Engineer: The target is a DUF488 domain-containing protein: MSEIRIKRVYDAPAGDDGYRVLVDRLWPRGISKERAVLDDWWKDIAPSPELRKWFGHEPERFAEFAEKYRAELSTGTAAPARMRDAAAHLGAGENVTLLYGAKDPKFNQAYVLRDWMGANMTKA

The starting minibinder is: MSPEARANRAEFERRIAERRRIKDRYLERLRATGGNLNPADKRLFRRLERAIQRVSEALEAFKRSQ

A model of the two together, with the target as the first chain:
């Protein structure tokens, strides 16, 4: 069963990662395109620069960060096309792996995005 | 599902599988080299990258046509 996953961009790529998509706004430090093995780069779906700076990867701010980021996803213009991309690959049996650079496996934007996409894809 | 829709999905799936096979070769070689690329490795990686890009462009065109 295909699914949306998240994975640090620095972790070794695997064939069952499927459609590999970077969801950071800026290119992560210390990794080449050859090693990242991206299928796409969804810069426009990443949190706004202002929200990212305010969050600062502080775990105590995560609940509020997630709320604000979901609002950006719901009110912005980038999400519909990215949702269609994900749905096409999932529907064809390919996993979609959201890649991120942050060290924290839970308190990051990809975690929020995966949950948001899952919830919003079931409304379609 | 209509026969046309089934055929279109099957074609999309075939292209995904083709890209997966090329990516598997790419990943196998990347692991084997540990990221240290000699000239022969660089030529192989460029060839595989171009092949992946060609299939990826076809997949994008297919998505736009749906």
């Amino acid at each position: 069963m295909s699914e949306i996953r998240i994975k640090r961009v620095y972790d070794a790529p695997a064939g069952d990662d499927g459609y590999r998509v970077l969801v950071d706004r800026l290119w992560p430090r210390g990794i080449s395109k050859e090693r990242a093995v991206l299928d796409d780069w969804w810069k426009d779906i990443a949190p706004s620069p202002e929200l990212r700076k305010w969050f600062g990867h502080e775990p105590e701010r995560f609940a509020e960060f997630a709320e604000k980021y979901r609002a950006e996803l719901s009110t912005g213009t980038a999400a519909p096309a990215r949702m269609r991309d994900a749905a096409a690959h999932l529907g064809a049996g390919e996993n979609v792996t959201l890649l991120y650079g942050a060290k924290d496996p839970k308190f990051n934007q990809a975690y929020v995005l995966r949950d948001w996409m899952g919830a919003n894809m079931t409304k379609a | 599902m209509s026969p046309e829709a089934r055929a279109n999905r099957a074609e999309f799936e075939r292209r995904i599988a083709e890209r997966r096979r090329i990516k598997d070769r790419y990943l196998e070689r990347l692991r084997a080299t540990g990221g240290n690329l000699n000239p022969a490795d660089k030529r192989l990686f460029r060839r595989l990258e171009r092949a992946i890009q060609r299939v990826s462009e076809a997949l994008e065109a297919f998505k736009r046509s749906q």

Analyst: All structures and outcomes here are computed predictions, untested by experiment.

Engineer: With the starting binder as the reference, is R20G/Y26H an upgrade or a downgrade for binding?

Analyst: A large predicted downgrade. The binder's Arg20 hydrogen-bonds to the backbone of target Gly15, and glycine gives that up. His26 keeps the tyrosine's hydrogen bond to the target's Glu34 backbone and its packing against Glu34 and Val37. That suggests the arginine is the costlier loss, though neither replacement appears alone.

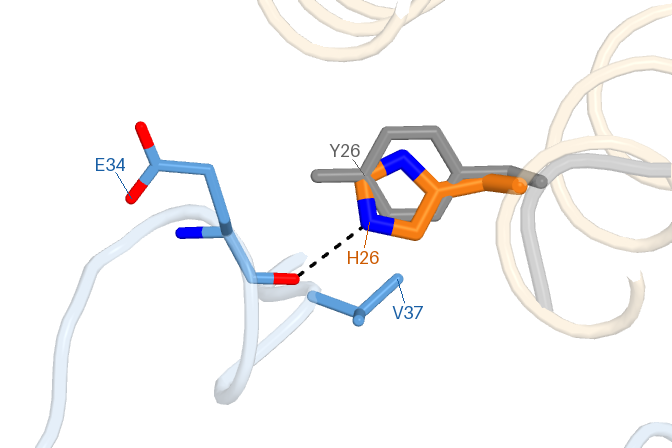
Y26H beside target Glu34 and Val37, with the old side chain gray, the new one orange and target residues blue. Throughout, dashed lines are the polar contacts of just the one model drawn; the text follows the consensus of the predictions, so the two can differ.

Engineer: Choose one label for R9F/I22V/Q66L: beneficial, detrimental or neutral.

Analyst: Detrimental, by prediction. Binder Arg9 only grazes target Gly91, whereas phenylalanine rests against Gly91 and Ala92. Binder positions 22 and 66 make no lasting contact before or after, so the contacts don't explain the decline.

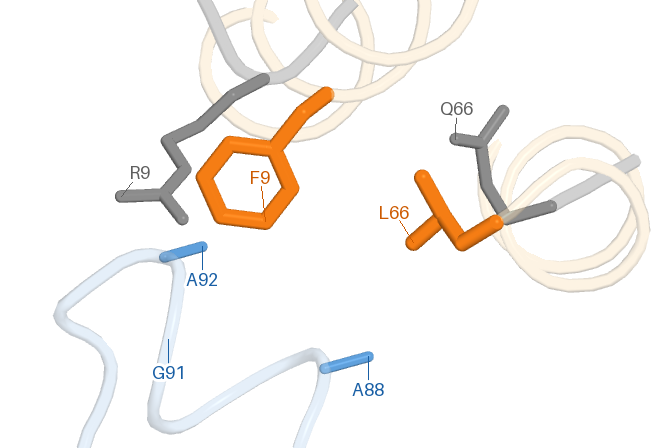
R9F and Q66L with target Ala88, Gly91 and Ala92.

Engineer: Is R19Q/L27P/Q66I a gain or a loss?

Analyst: Seemingly a heavy loss, with no reliable placement predicted. In the reference, Arg19 forms salt bridges with target Asp39 and Glu94, and Leu27 nestles against target Pro13, Ala14 and Val37. Glutamine lacks the charge, and proline probably disrupts the first helix.

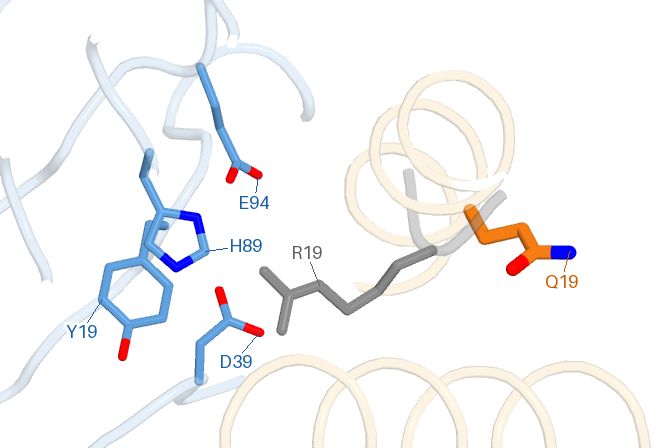
R19Q laid onto the reference pose, near target Tyr19, Asp39, His89 and Glu94.

Engineer: Is E13R/R19V/K23E an upgrade or a downgrade?

Analyst: A steep predicted downgrade, and the binder sits differently. Its Lys23 normally pairs with target Asp39 and hydrogen-bonds to the Gly18 backbone; glutamate instead finds target Arg52 and Leu26. Binder Val19 merely brushes that leucine, and position 13 leaves target Ala92. Removing two positive charges plausibly spoils the match to the acidic patch.

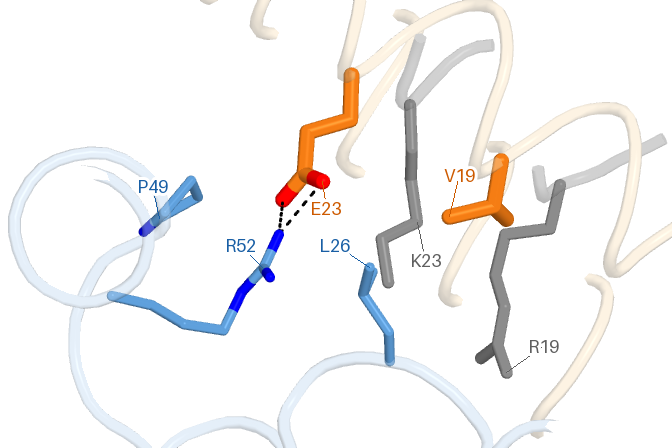
K23E and R19V near target Leu26, Pro49 and Arg52, with the old binder laid onto the new pose.

Engineer: Is R9A/R19D/L27F beneficial, detrimental or neutral?

Analyst: Predicted to be strongly detrimental, with no dependable pose. Aspartate at binder position 19 would face the target's Asp39 and Glu94, likely turning attraction into repulsion. The bulkier Phe27 may also contribute.

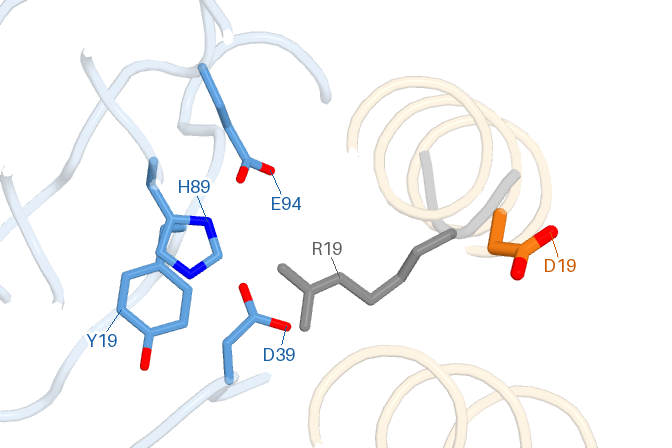
R19D laid onto the reference pose, near target Asp39 and Glu94.

Engineer: Would you call I16L/K23Q/L27R a gain or a loss?

Analyst: Seemingly a major loss; the prediction cannot settle on a placement. Binder Gln23 cannot keep the salt bridge to target Asp39, and Arg27 brings charge to a nonpolar patch. The effect of reshaping binder Ile16, which lies against target Glu94, is inseparable from these.

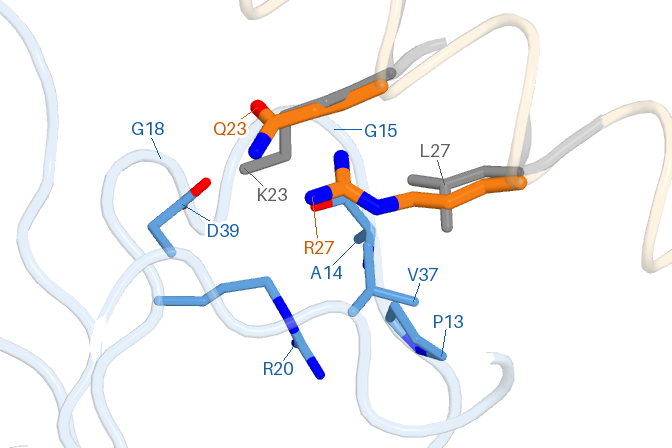
L27R and K23Q laid onto the reference pose, near target Pro13, Ala14, Val37 and Asp39.

Engineer: Is F12I/R20K an upgrade or a downgrade?

Analyst: A large computed downgrade. Binder Phe12 covers Ala88, His89 and Ala92 on a target helix, while isoleucine hardly reaches Ala88. Binder Lys20 loses arginine's hold on target Gly15, and Leu27 slips off target Ala14. Both replacements preserve chemical class, so shape and reach probably matter.

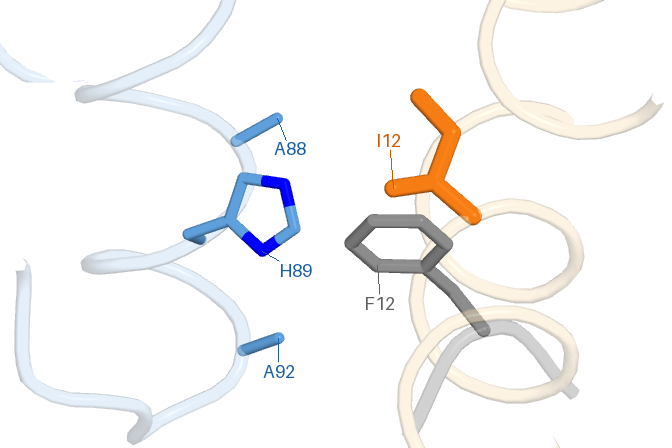
F12I beside target Ala88, His89 and Ala92.

Engineer: Choose a label for F12Y/L27Q: beneficial, detrimental or neutral.

Analyst: Severely detrimental in the prediction, which yields no trustworthy pose. Both replacements add polar groups at packing sites, facing target Ala88 and Val37 respectively. Burying such groups without hydrogen-bond partners could be the cost.

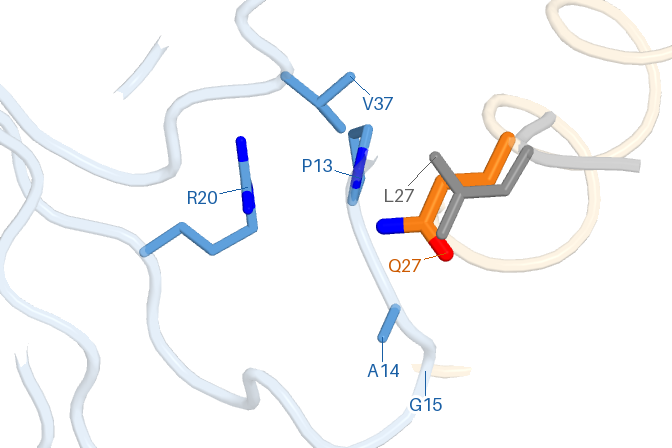
L27Q with target Pro13, Ala14, Gly15, Arg20 and Val37.

Engineer: In your view, is R20K/Y26H a gain or a loss?

Analyst: A predicted loss. Binder His26 again preserves the tyrosine's contacts, but Lys20 only skims target Gly15, without the hydrogen bond. Binder Arg19 also loses its bridge to target Glu94. New packing elsewhere, including binder Ile16 against target His89, apparently doesn't compensate.

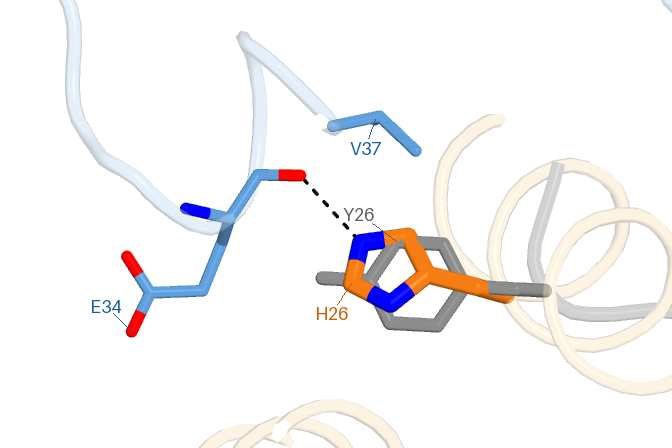
Y26H beside target Glu34 and Val37.

Engineer: Is E13L/K23R an upgrade or a downgrade?

Analyst: A modelled downgrade. Binder Leu13 still touches target Ala92, and Arg23 keeps lysine's bonds while reaching target Val37. However, it lies near the target's own Arg20, and binder Ile16 loses contact with target Glu94. Either might account for the drop.

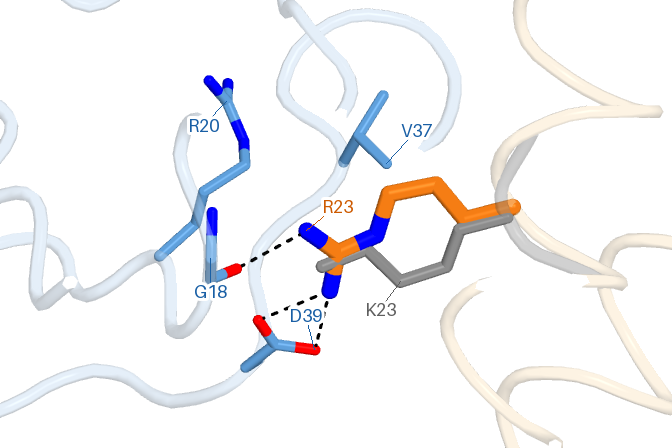
K23R among target Gly18, Arg20, Val37 and Asp39.

Engineer: Is Y26K/L27K beneficial, detrimental or neutral?

Analyst: Predicted to be highly detrimental, leaving the placement uncertain. The binder's Tyr26 and Leu27 both lean on target Val37, and two flexible, charged lysines presumably cover that nonpolar surface poorly.

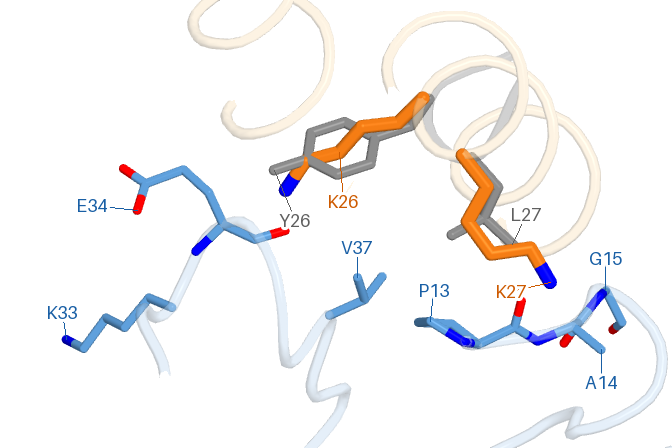
L27K and Y26K laid onto the reference pose, near target Pro13, Ala14, Glu34 and Val37.

Engineer: Is R19Y/E49Q a gain or a loss?

Analyst: A large predicted gain, and this candidate becomes the reference. Binder Tyr19 trades two salt bridges for a hydrogen bond and packing with target Asp39. Gln49 makes no steady contact but removes a negative charge near target Glu34. The pose shifts: binder Arg20 pairs with target Glu94, and binder Leu30 and Leu37 reach target Pro13 and Glu34 respectively. Reduced repulsion and the new seating may both help.

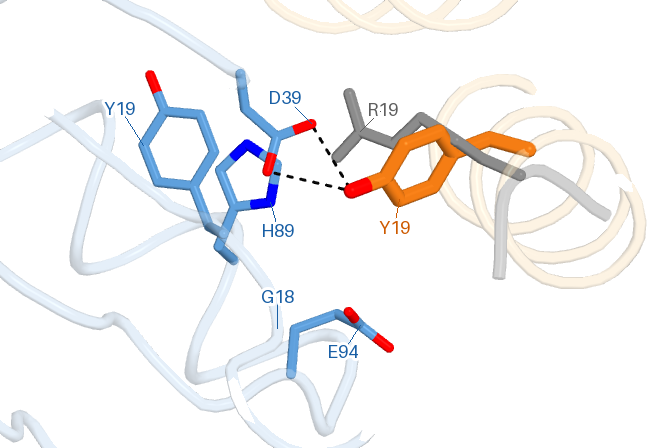
Binder R19Y near the target's Gly18, Tyr19, Asp39, His89 and Glu94.

Engineer: Against that reference, is R20M/V55I/L59H an upgrade or a downgrade?

Analyst: A sharp predicted downgrade. Binder Met20 forfeits the salt bridge to target Glu94, a plausible cause. On the second helix, position 59 also moves from target Asp85 to Ala88, while position 55 still just grazes target His89.

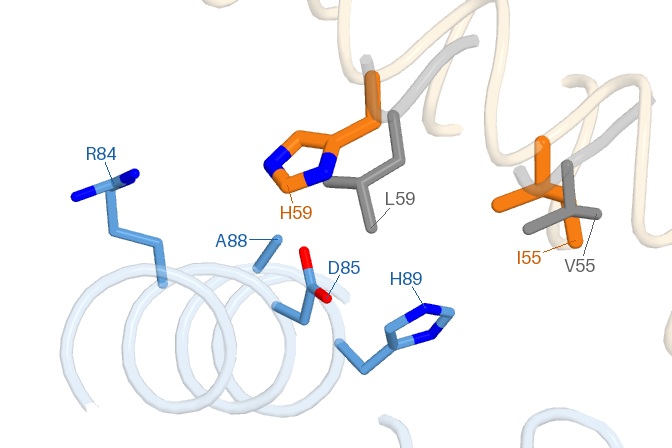
L59H and V55I with target Arg84, Asp85, Ala88 and His89.

Engineer: Which label fits E18R/Y19R: beneficial, detrimental or neutral?

Analyst: Strongly detrimental, as modelled. Binder Arg18 has no steady contact, and Arg19 regains its bridges to target Asp39 and Glu94. Meanwhile binder Arg20 loses its Glu94 bridge, and Phe45 and Ile52 come off target Lys33 and Asp39. Those losses may outweigh the restored bridges.

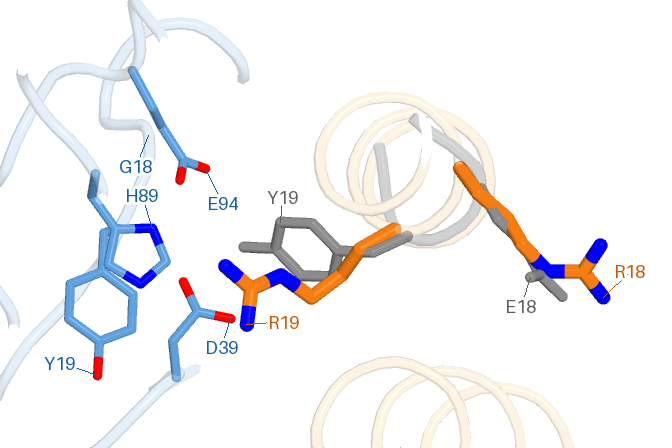
Y19R and E18R with target Gly18, Tyr19, Asp39, His89 and Glu94.

Engineer: Would you call K23Q/Y26E/F45W a gain or a loss?

Analyst: Seemingly a severe loss, with no convincing pose predicted. Binder Gln23 lacks the charge to pair with target Asp39, and Glu26 would put an acid beside target Glu34. Tryptophan might also crowd the spot where binder Phe45 meets target Lys33 and Glu34.

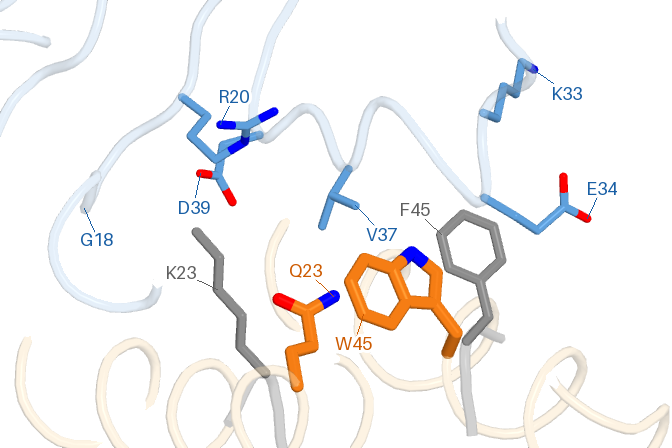
F45W and K23Q laid onto the reference pose, near target Gly18, Lys33, Glu34 and Asp39.

Engineer: Is Y19R/Q49E/S56K an upgrade or a downgrade?

Analyst: A predicted upgrade, making this the new reference. Where binder Ser56 has no steady contact, lysine lies against target Asp40 and forms a salt bridge. Binder Arg19 bridges target Asp39 and Glu94, and Glu49 now pairs with target Lys33. These matched charges appear to outweigh the lost bridge between binder Arg20 and target Glu94.

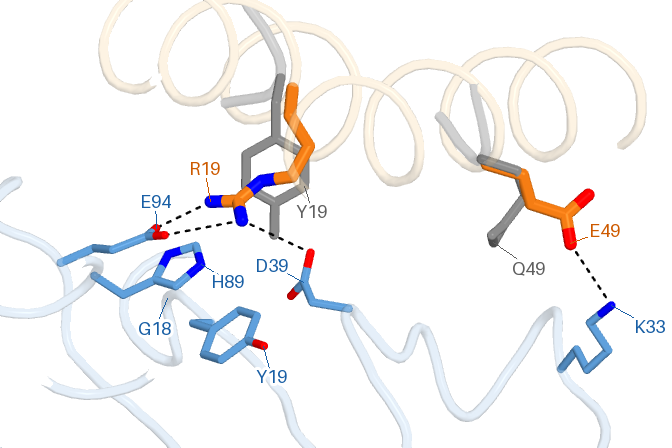
Y19R and Q49E with target Lys33, Asp39 and Glu94.

Engineer: Is L27Y/N38S/K63Q beneficial, detrimental or neutral?

Analyst: About neutral by prediction, so the reference stays. Binder Tyr27 keeps leucine's packing and adds target Gly15, suggesting a ring can fit here. Binder Gln63 swaps a salt bridge with target Asp85 for a hydrogen bond but removes a positive charge near target Arg84, perhaps an even trade. Loop position 38 still makes no lasting contact.

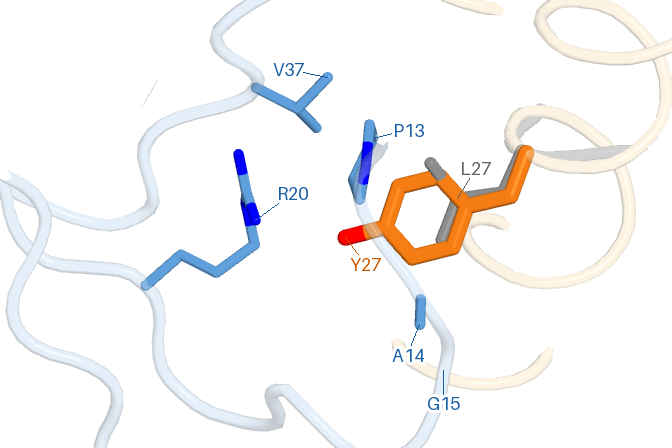
L27Y with target Pro13, Ala14, Gly15, Arg20 and Val37.

Engineer: Which candidate is best overall?

Analyst: The predictions favor the one made by Y19R/Q49E/S56K: MSPEARANRAEFERRIAERRRIKDRYLERLRATGGNLNPADKRLFRRLERAIQRVKEALEAFKRSQ

Positions 19 and 49 are back to their original residues, so it differs from the start only by S56K. That single replacement gives a far better predicted binder, with a confidently modelled interface.

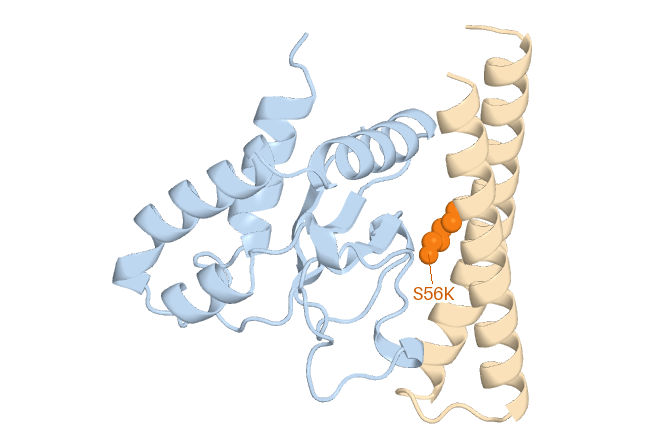
The final complex, with the target pale blue, the binder pale orange and the S56K side chain as orange spheres.

Engineer: What does this target want from a binder?

Analyst: The predictions favor positive side chains facing its acidic residues: binder Arg19 and Lys23 at target Asp39, with Arg19 also reaching Glu94, and binder Lys56 at target Asp40. Tyrosine also serves at position 19, at least alongside Gln49.

Around those charges they favor aromatic or nonpolar packing: binder Phe12 against target Ala88 and His89, Tyr26 against target Val37 with a hydrogen bond to the Glu34 backbone, and leucine or tyrosine at position 27 against target Pro13, Ala14 and Val37.

They disfavor candidates with acids at binder positions 19, 23 or 26, with proline, glutamine or positive charge at 27, or without Arg20. Those replacements all come in combinations, so their individual costs remain inferences.